The target was a bacterial endonuclease domain-containing protein, or possibly one domain of it. Its site paired an acidic helix bearing exposed hydrophobic side chains with a neighboring β-strand. The binder was a nanobody.

Target sequence: MFTHTERILWHELCGRRLAGLKFRRQYPVGPYIVDFFCAEKKLVIEIDGDSHVDDLEREAIRTEWLENQGFRVMRFTNREVNKLMTSVLDVIKE

Starting nanobody: QVQLVESGGGLVQAGGSLRLSCGASGTTSPIKYFGWYRQASGKQRELVASIISGGGTKYADSVKGRFTISRDNAKNTVYLQMNSLKPEDTAVYYCKALSRLLGRSKDYWGQGTQVTVSS

Predicted complex (target, then binder):
């Protein structure tokens, strides 16, 4: 299932629209399925909703595992994607 | 650069109360999470209580019902009200903050404040 926020970000990422980079969505990486993935940059992108405290602990474990495998993990809120898309895309391209 | 400054520690008799404060300064980034951790001599650091920006909280079983965590988002400050203190609560208490903005996350730790509960 695709949230609105995931859909609008995917629109900007799909088809190599962002700097010619190939992104995949809902991509399996080890024991996890990540929201967006770019193999070329070894980049994982996650869209966070409102968090519960228990979710932050699970996030930390997940992030540590991914970083130990050599991936960079970026997490954006719904608000950042909806209201600050240009800034979101700028930091992704870097 | 984010700096966390704890205050409010000290020596108190069993059954007494203390209120710890931790102010976060030096950031334009939102503080998503504050946590209080403690480390008694010879033991591993453990989570005591945590709170997120939306108000959700979590407590260690050993402090539930006695300790209350709260935050003032306008001051970027987290508090730990500690009631019915026991000698077993004696430890250095540390503040932790998670700052997250535009894909960047950073954990910050304070330098700690000593809490000693005498019998």
């Amino acid at each position: 299932m695709f949230t609105h926020t995931e859909r609008i970000l995917w629109h900007e990422l799909c088809g190599r629209r962002l700097a010619g980079l190939k992104f995949r969505r809902q991509y399996p990486v080890g024991p996890y399925i990540v929201d967006f993935f770019c193999a070329e940059k070894k980049l994982v992108i996650e869209i966070d909703g409102d968090s519960h405290v228990d979710d932050l602990e699970r996030e930390a474990i997940r992030t540590e595992w991914l970083e130990n495998q050599g991936f960079r993990v970026m997490r954006f809120t719904n608000r950042e994607v909806n209201k600050l898309m240009t800034s979101v895309l700028d930091v992704i391209k870097e | 650069q984010v700096q966390l400054v704890e205050s409010g520690g000290g020596l108190v008799q069993a059954g007494g109360s203390l209120r710890l404060s931790c102010g976060a300064s030096g950031t334009t980034s939102p503080i998503k999470y504050f946590g209080w951790y403690r480390q008694a001599s010879g033991k591993q650091r453990e989570l005591v209580a945590s709170i997120i920006s939306g108000g959700g909280t979590k407590y260690a079983d050993s402090v539930k019902g006695r300790f209350t965590i709260s935050r003032d988002n306008a001051k970027n400050t987290v508090y730990l009200q500690m009631n019915s203190l026991k000698p077993e609560d004696t430890a250095v208490y540390y503040c932790k903050a998670l700052s997250r903005l535009l894909g960047r996350s950073k954990d910050y730790w304070g330098q700690g404040t000593q809490v000693t509960v005498s019998s």

Numbering runs sequentially along each chain, not by an antibody scheme. All structures and binding effects here are model predictions, not experimental findings.

At the start, the nanobody's CDR1 and CDR2 loops covered V53 and L56 of the target helix, while CDR3 reached R75 on the target strand. Each design added swaps to the running best, initially this starting nanobody, and was compared with it.

## Design 1: S50G+R100Y+L101I+L102R

In CDR3, R100 formed salt bridges with target D48 and E59, and L102 lay against target E80 and S87. Binder S50 and L101 made only glancing contact. The design ranked lower and gave no reliable pose. Removing a positive charge from between two acids was a plausible cost, though no swap was tested alone.

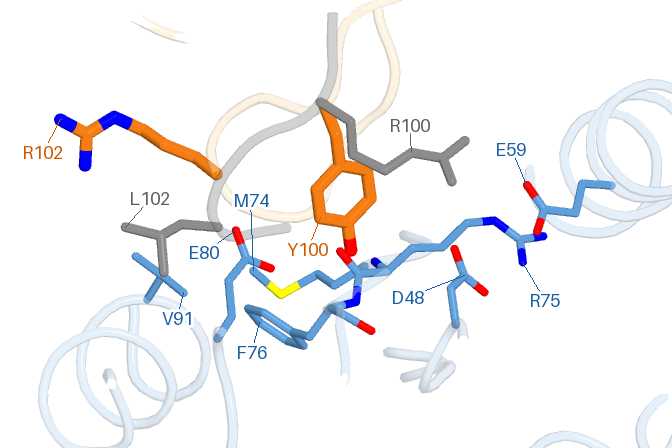
R100Y+L102R overlaid on the earlier pose near target D48, E59 and E80, with old side chains gray, new ones orange and target residues blue. In every panel, a dashed line is a polar contact in that particular model; the text follows the consensus of the predictions, so the two can differ.

## Design 2: K58S+L98F+R100Q+L102I

K58 in CDR2 paired with target D54 and E57, while L98 had no lasting contact; R100 and L102 were also replaced again. The combination was predicted to be damaging. Its placement was uncertain, but neutral serine and glutamine could not have supplied the original salt bridges.

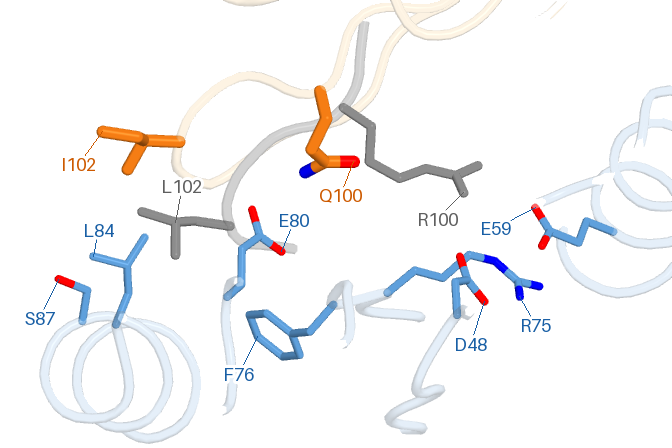
L102I+R100Q overlaid on the earlier pose near target D48, E59, E80 and S87.

## Design 3: L98Y+R100K+L102Y+G103Y

These swaps all fell in CDR3 and included G103, whose backbone hydrogen-bonded to that of target R75. They were computed to be unfavorable, with no dependable pose. Lysine preserved the charge at position 100, but its shorter reach or the added aromatic bulk may have spoiled the loop's fit.

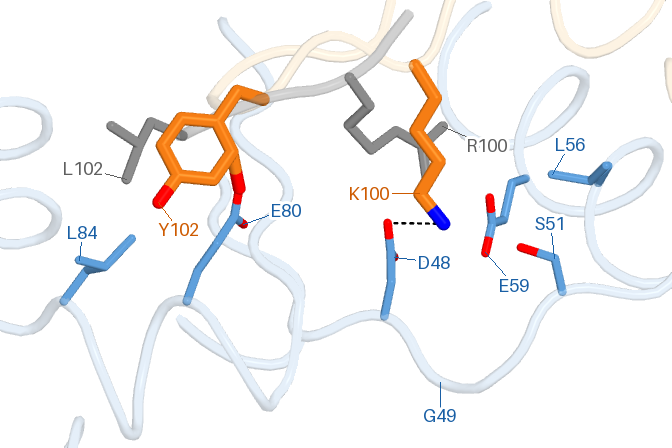
R100K+L102Y with target D48, E59, E80 and L84.

## Design 4: P30I+I52T+G56N+L102N

I52 in CDR2 rested on target H52, V53 and L56, and L102 on target E80 and S87. G56 grazed target V53, and P30 had no regular partner. This design also ranked lower. No trustworthy contacts emerged, although making two packing residues polar could have reduced hydrophobic burial.

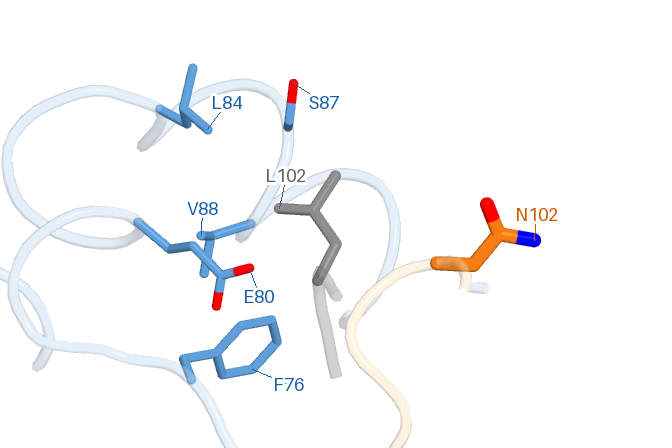
L102N overlaid on the earlier pose near target F76, E80 and S87.

## Design 5: Y33F+G56N+L101P+L102Y

Y33 in CDR1 leaned on target L56, G56 skimmed target V53, and L101 and L102 sat by target E80. The set was predicted to be damaging, so the starting nanobody remained the running best. Proline may have distorted CDR3, but without a settled pose the cause stayed open.

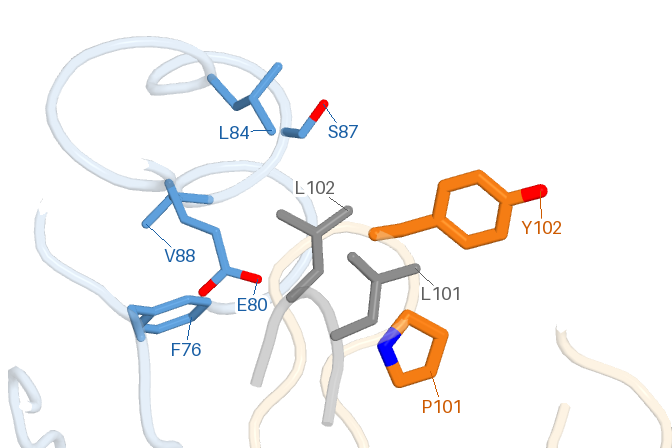
L102Y+L101P with target F76, E80, L84 and S87.

## Design 6: Y33W+L102Y+R104D+D107N

Y33 touched target L56, and L102 had both packing and a backbone hydrogen bond with target E80. In CDR3, R104 and D107 had no steady partners. The design ranked far higher and became the running best.

The pose shifted. W33 spread across target L56, E57 and A60, and D104 formed a salt bridge with target R72. N107 lay against target A60 and E64, hydrogen-bonding to the A60 backbone and to E67. Y102 only brushed target M74 and V91. Elsewhere, binder K96 gained a salt bridge to target E64, while binder L47 and L98 settled against target E57 and E59, respectively.

A broader ring on the helix, an acid facing arginine and a neutral amide among glutamates all plausibly helped, but their shares could not be separated.

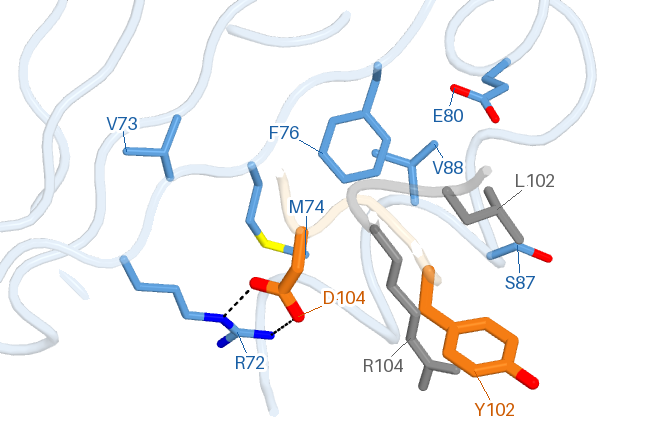
L102Y+R104D with target R72, M74, F76 and E80.

## Design 7: K58T

Binder K58 lay against target V53 and bridged to D54 and E57. The swap was computed to be unfavorable. Threonine kept the V53 contact but lost the salt bridges, and binder S105 lost a hydrogen bond to target E59. This single swap suggested that the position needed a long, positive side chain.

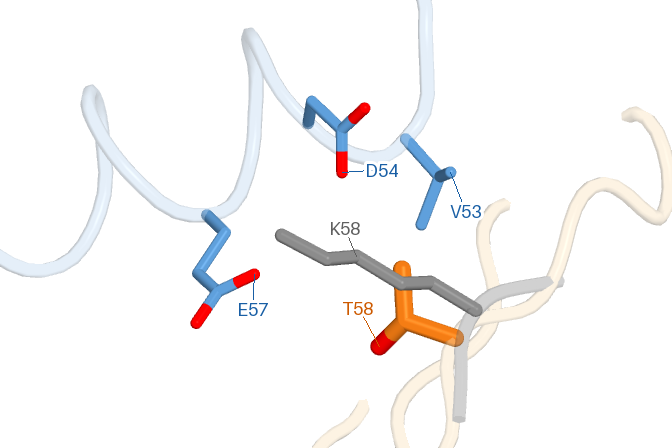
K58T with target V53, D54 and E57.

## Design 8: I52V+Y102M

I52 covered target H52, V53 and L56, whereas Y102 lightly touched target M74 and V91. The pair ranked lower. V52 no longer reached H52, and M102 made the same faint contacts as tyrosine. Reduced packing by the smaller valine was a likely cause, though methionine may have contributed.

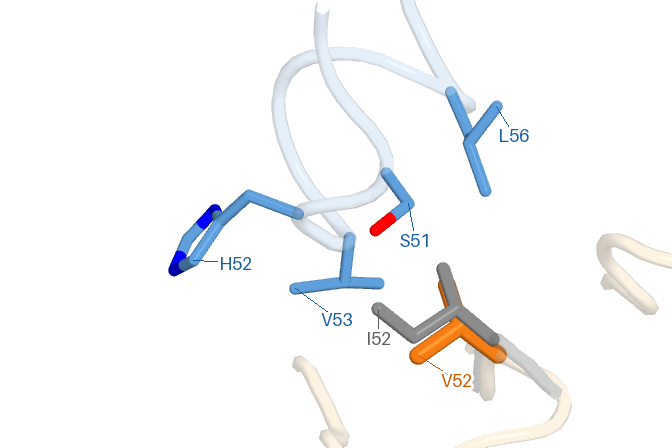
I52V with target H52, V53 and L56.

## Design 9: S50D

S50 in CDR2 had only marginal contact with target V53. Aspartate here was predicted to be severely damaging, and no reliable pose remained. It probably placed a negative charge too near target E57, in a space where water could not easily stabilize it.

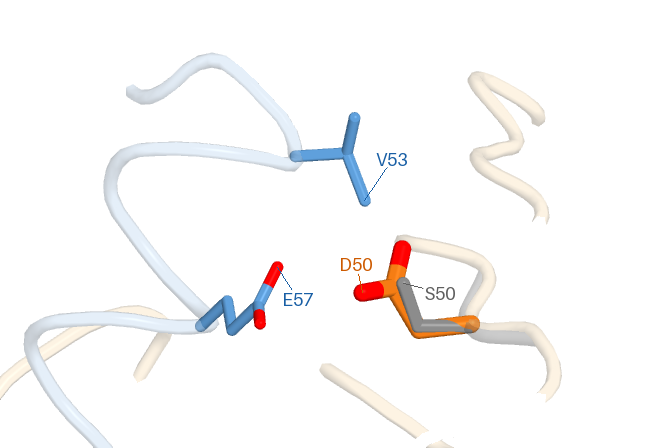
S50D overlaid on the earlier pose near target V53 and E57.

## Design 10: S105T

S105 in CDR3 hydrogen-bonded to target E59, paired backbones with target V73, and lay against V73 and R75. Threonine was predicted to be advantageous and was carried forward. It kept the strand contacts but not the bond to E59, which was evidently dispensable. No new contact explained the gain; β-branched threonine may have favored the extended backbone that strand pairing requires.

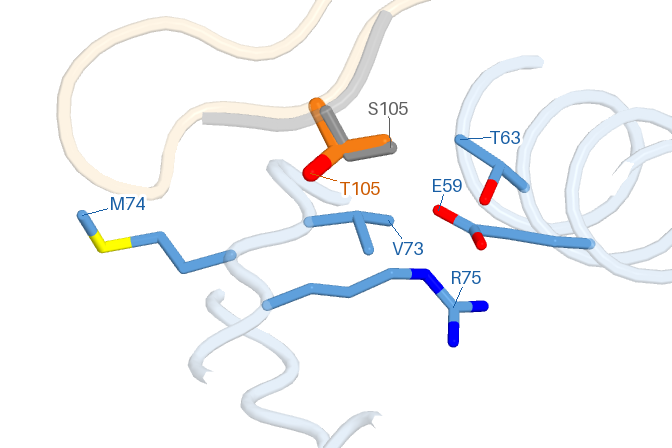
S105T with target E59, V73 and R75.

## Design 11: T57L+K96N+L98I+G103T

K96 paired with target E64, L98 rested on target E59, A60 and T63, and G103 bonded to the target R75 backbone. T57 just reached target V53. The design ranked far lower and could not be placed with confidence. Losing the charge or crowding CDR3 with β-branched side chains could each have been responsible.

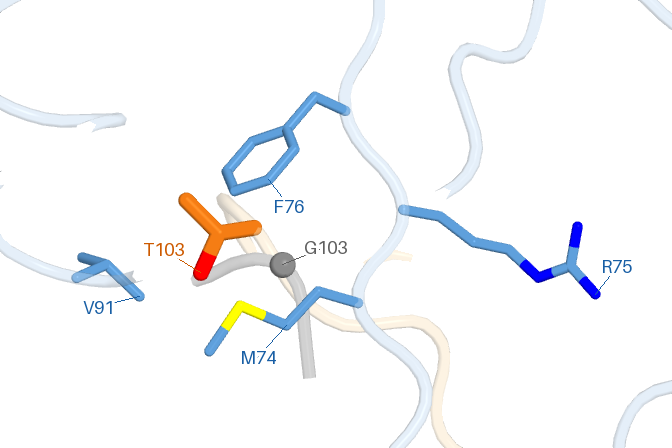
G103T with target M74, R75, F76 and V91.

## Design 12: K32P+I52L+R100Y+G103Q

K32 grazed target L56, and I52 covered target V53 and L56. R100 held target D48 and E59, while G103 paired with the strand. These swaps were computed to be strongly unfavorable, leaving no clear pose. As in design 1, tyrosine removed the charge at position 100; the proline and the loss of glycine may also have strained the loops.

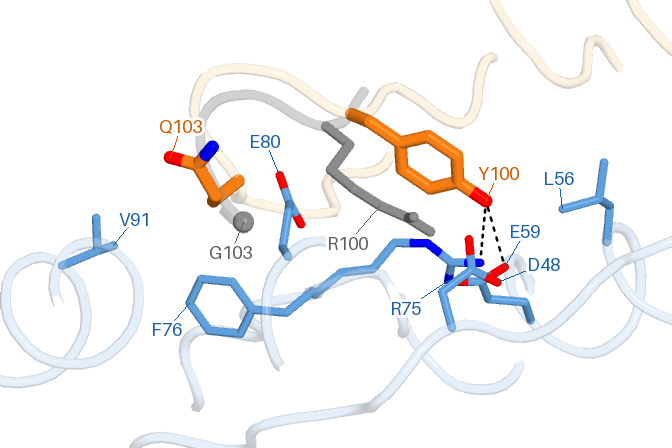
R100Y+G103Q with target D48, E59, R75 and V91.

## Design 13: W33Y+I52T+Y102G+D104V

W33 and I52 sat on the target helix, D104 bridged to target R72, and Y102 skimmed target M74, F76 and V91. The result ranked far lower. Its geometry was unresolved, but smaller side chains on the helix and the loss of a partner for R72 were reasonable explanations.

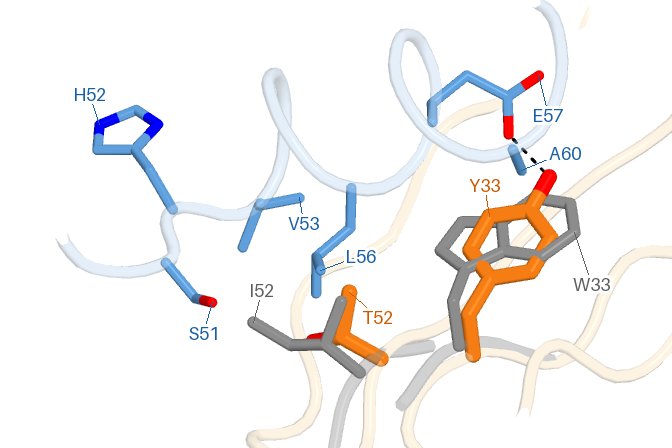
W33Y+I52T with target V53, L56, E57 and A60.

## Design 14: W33F+R100T+D104R+N107L

W33 covered the target helix, R100 and D104 made salt bridges, and N107 hydrogen-bonded to target A60 and E67. Replacing them together was predicted to be highly damaging. No dependable pose emerged. Arginine at 104 might have repelled target R72, and leucine at 107 had no side-chain hydrogen bonds to offer.

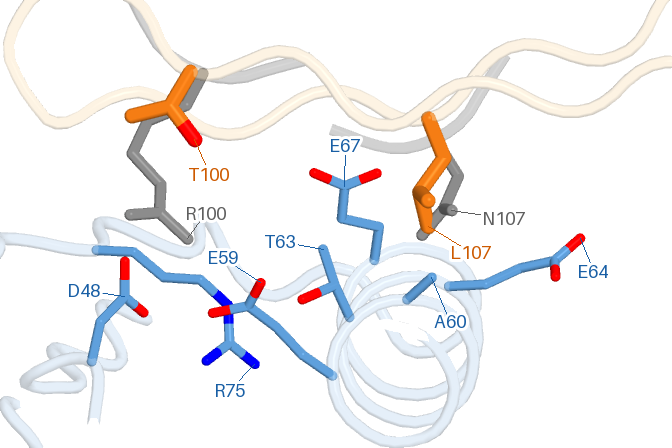
N107L+R100T with target D48, E59, A60 and E67.

## Design 15: S53E+L101E

Neither S53 in the binder's CDR2 nor L101 in its CDR3 touched the target consistently. The pair was computed to be favorable and joined the running best. The glutamates found no lasting partners either, so contacts did not explain the gain. Replacing a possibly exposed leucine with a charged residue may have suited the loop.

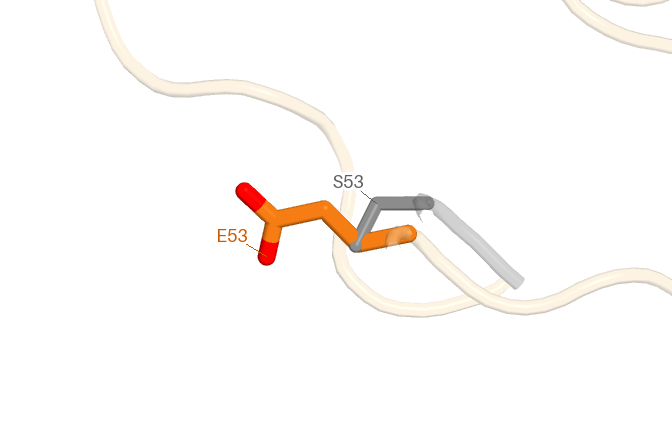
Binder swap S53E, with no target residue close enough to draw.

## Design 16: G56D

G56 in CDR2 lightly touched target V53. Aspartate was predicted to be tolerated, ranking about level with the running best, and was not carried forward. It made the same slight contact. Unlike position 50, this position probably let the charge face water.

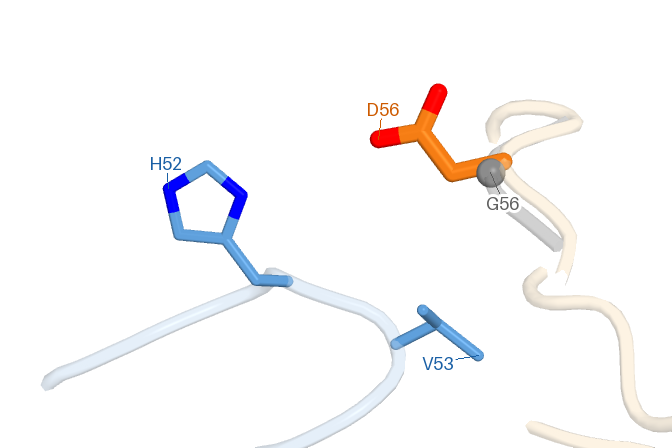
G56D with target H52 and V53.

## Design 17: G103D

G103 shared a backbone hydrogen bond with target R75. With aspartate there, the design ranked far lower. The bond disappeared, and D103 lay against hydrophobic target V91. Binder R100 left target D48, E59 and R75 to pair with E80. Binder K32 gained a salt bridge to target E59 and D104 packed against target R72, apparently without compensating. Glycine's small size or flexibility probably allowed CDR3 to sit against the strand.

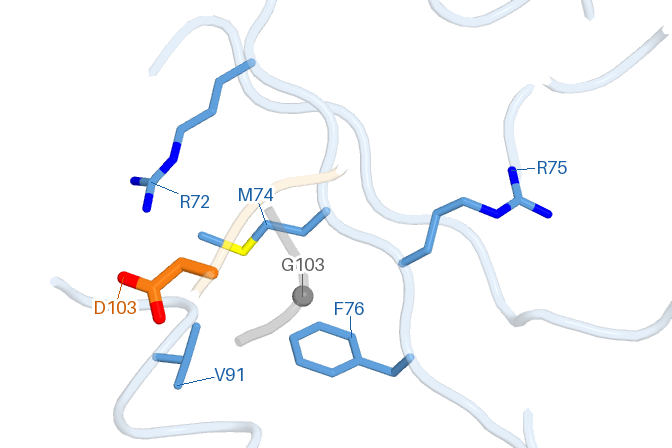
G103D with target R72, M74, R75 and V91.

## Design 18: I52P+T57I+L98V+T105I

I52 and L98 rested on the target helix, T57 brushed target V53, and T105 paired with target V73. The combination was computed to be very unfavorable and lacked a credible pose. Proline may have distorted CDR2, or valine fallen short of the helix, but no single swap could be blamed.

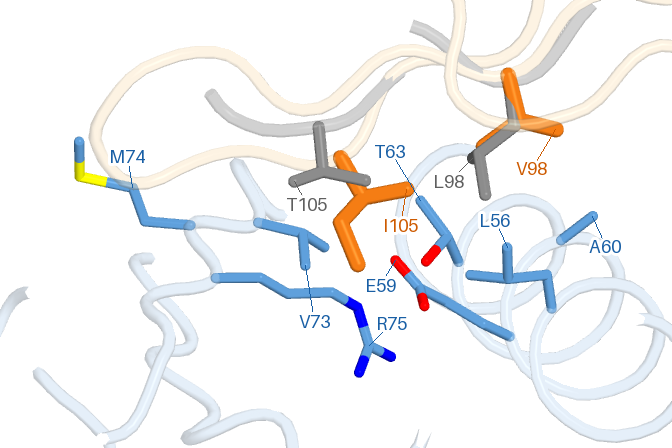
T105I+L98V overlaid on the earlier pose near target E59, T63, V73 and R75.

## The best design and what the target favored

Design 15 was the best overall and ranked far higher than the start, with a confidently predicted interface. It carried Y33W+S53E+L101E+L102Y+R104D+S105T+D107N.

Final nanobody: QVQLVESGGGLVQAGGSLRLSCGASGTTSPIKWFGWYRQASGKQRELVASIIEGGGTKYADSVKGRFTISRDNAKNTVYLQMNSLKPEDTAVYYCKALSREYGDTKNYWGQGTQVTVSS

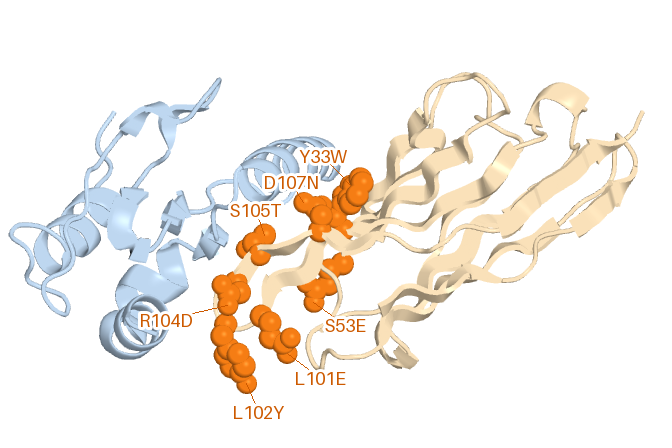
The final complex, with the target pale blue, the binder pale orange and side chains that differ from the start as orange spheres.

The predictions favored a binder that covered the target helix while pairing CDR3 with the strand. On the helix, that meant sizable hydrophobic side chains: W33 over target L56 and A60, I52 over V53 and L56, and L98 over A60 and T63. Along the strand, it meant glycine at 103 and threonine at 105, whose backbones bonded to target R75 and V73.

Around this core, the favored design matched the target's charges. Binder K58 met D54 and E57, K96 met E64, R100 met D48 and E59, and D104 met R72. Neutral N107 hydrogen-bonded to target A60 and E67, as framework W109 did to E64. Among these interface positions, single swaps supported the choices at 58, 103 and 105; the rest were inferred from modelled contacts and combined swaps.

The predictions argued against aspartate at binder positions 50 and 103, against removing the positive charges facing target acids, and less directly against shrinking the hydrophobic residues on the helix. Acids without a partner were accommodated at binder positions 53, 56 and 101, which had little or no target contact.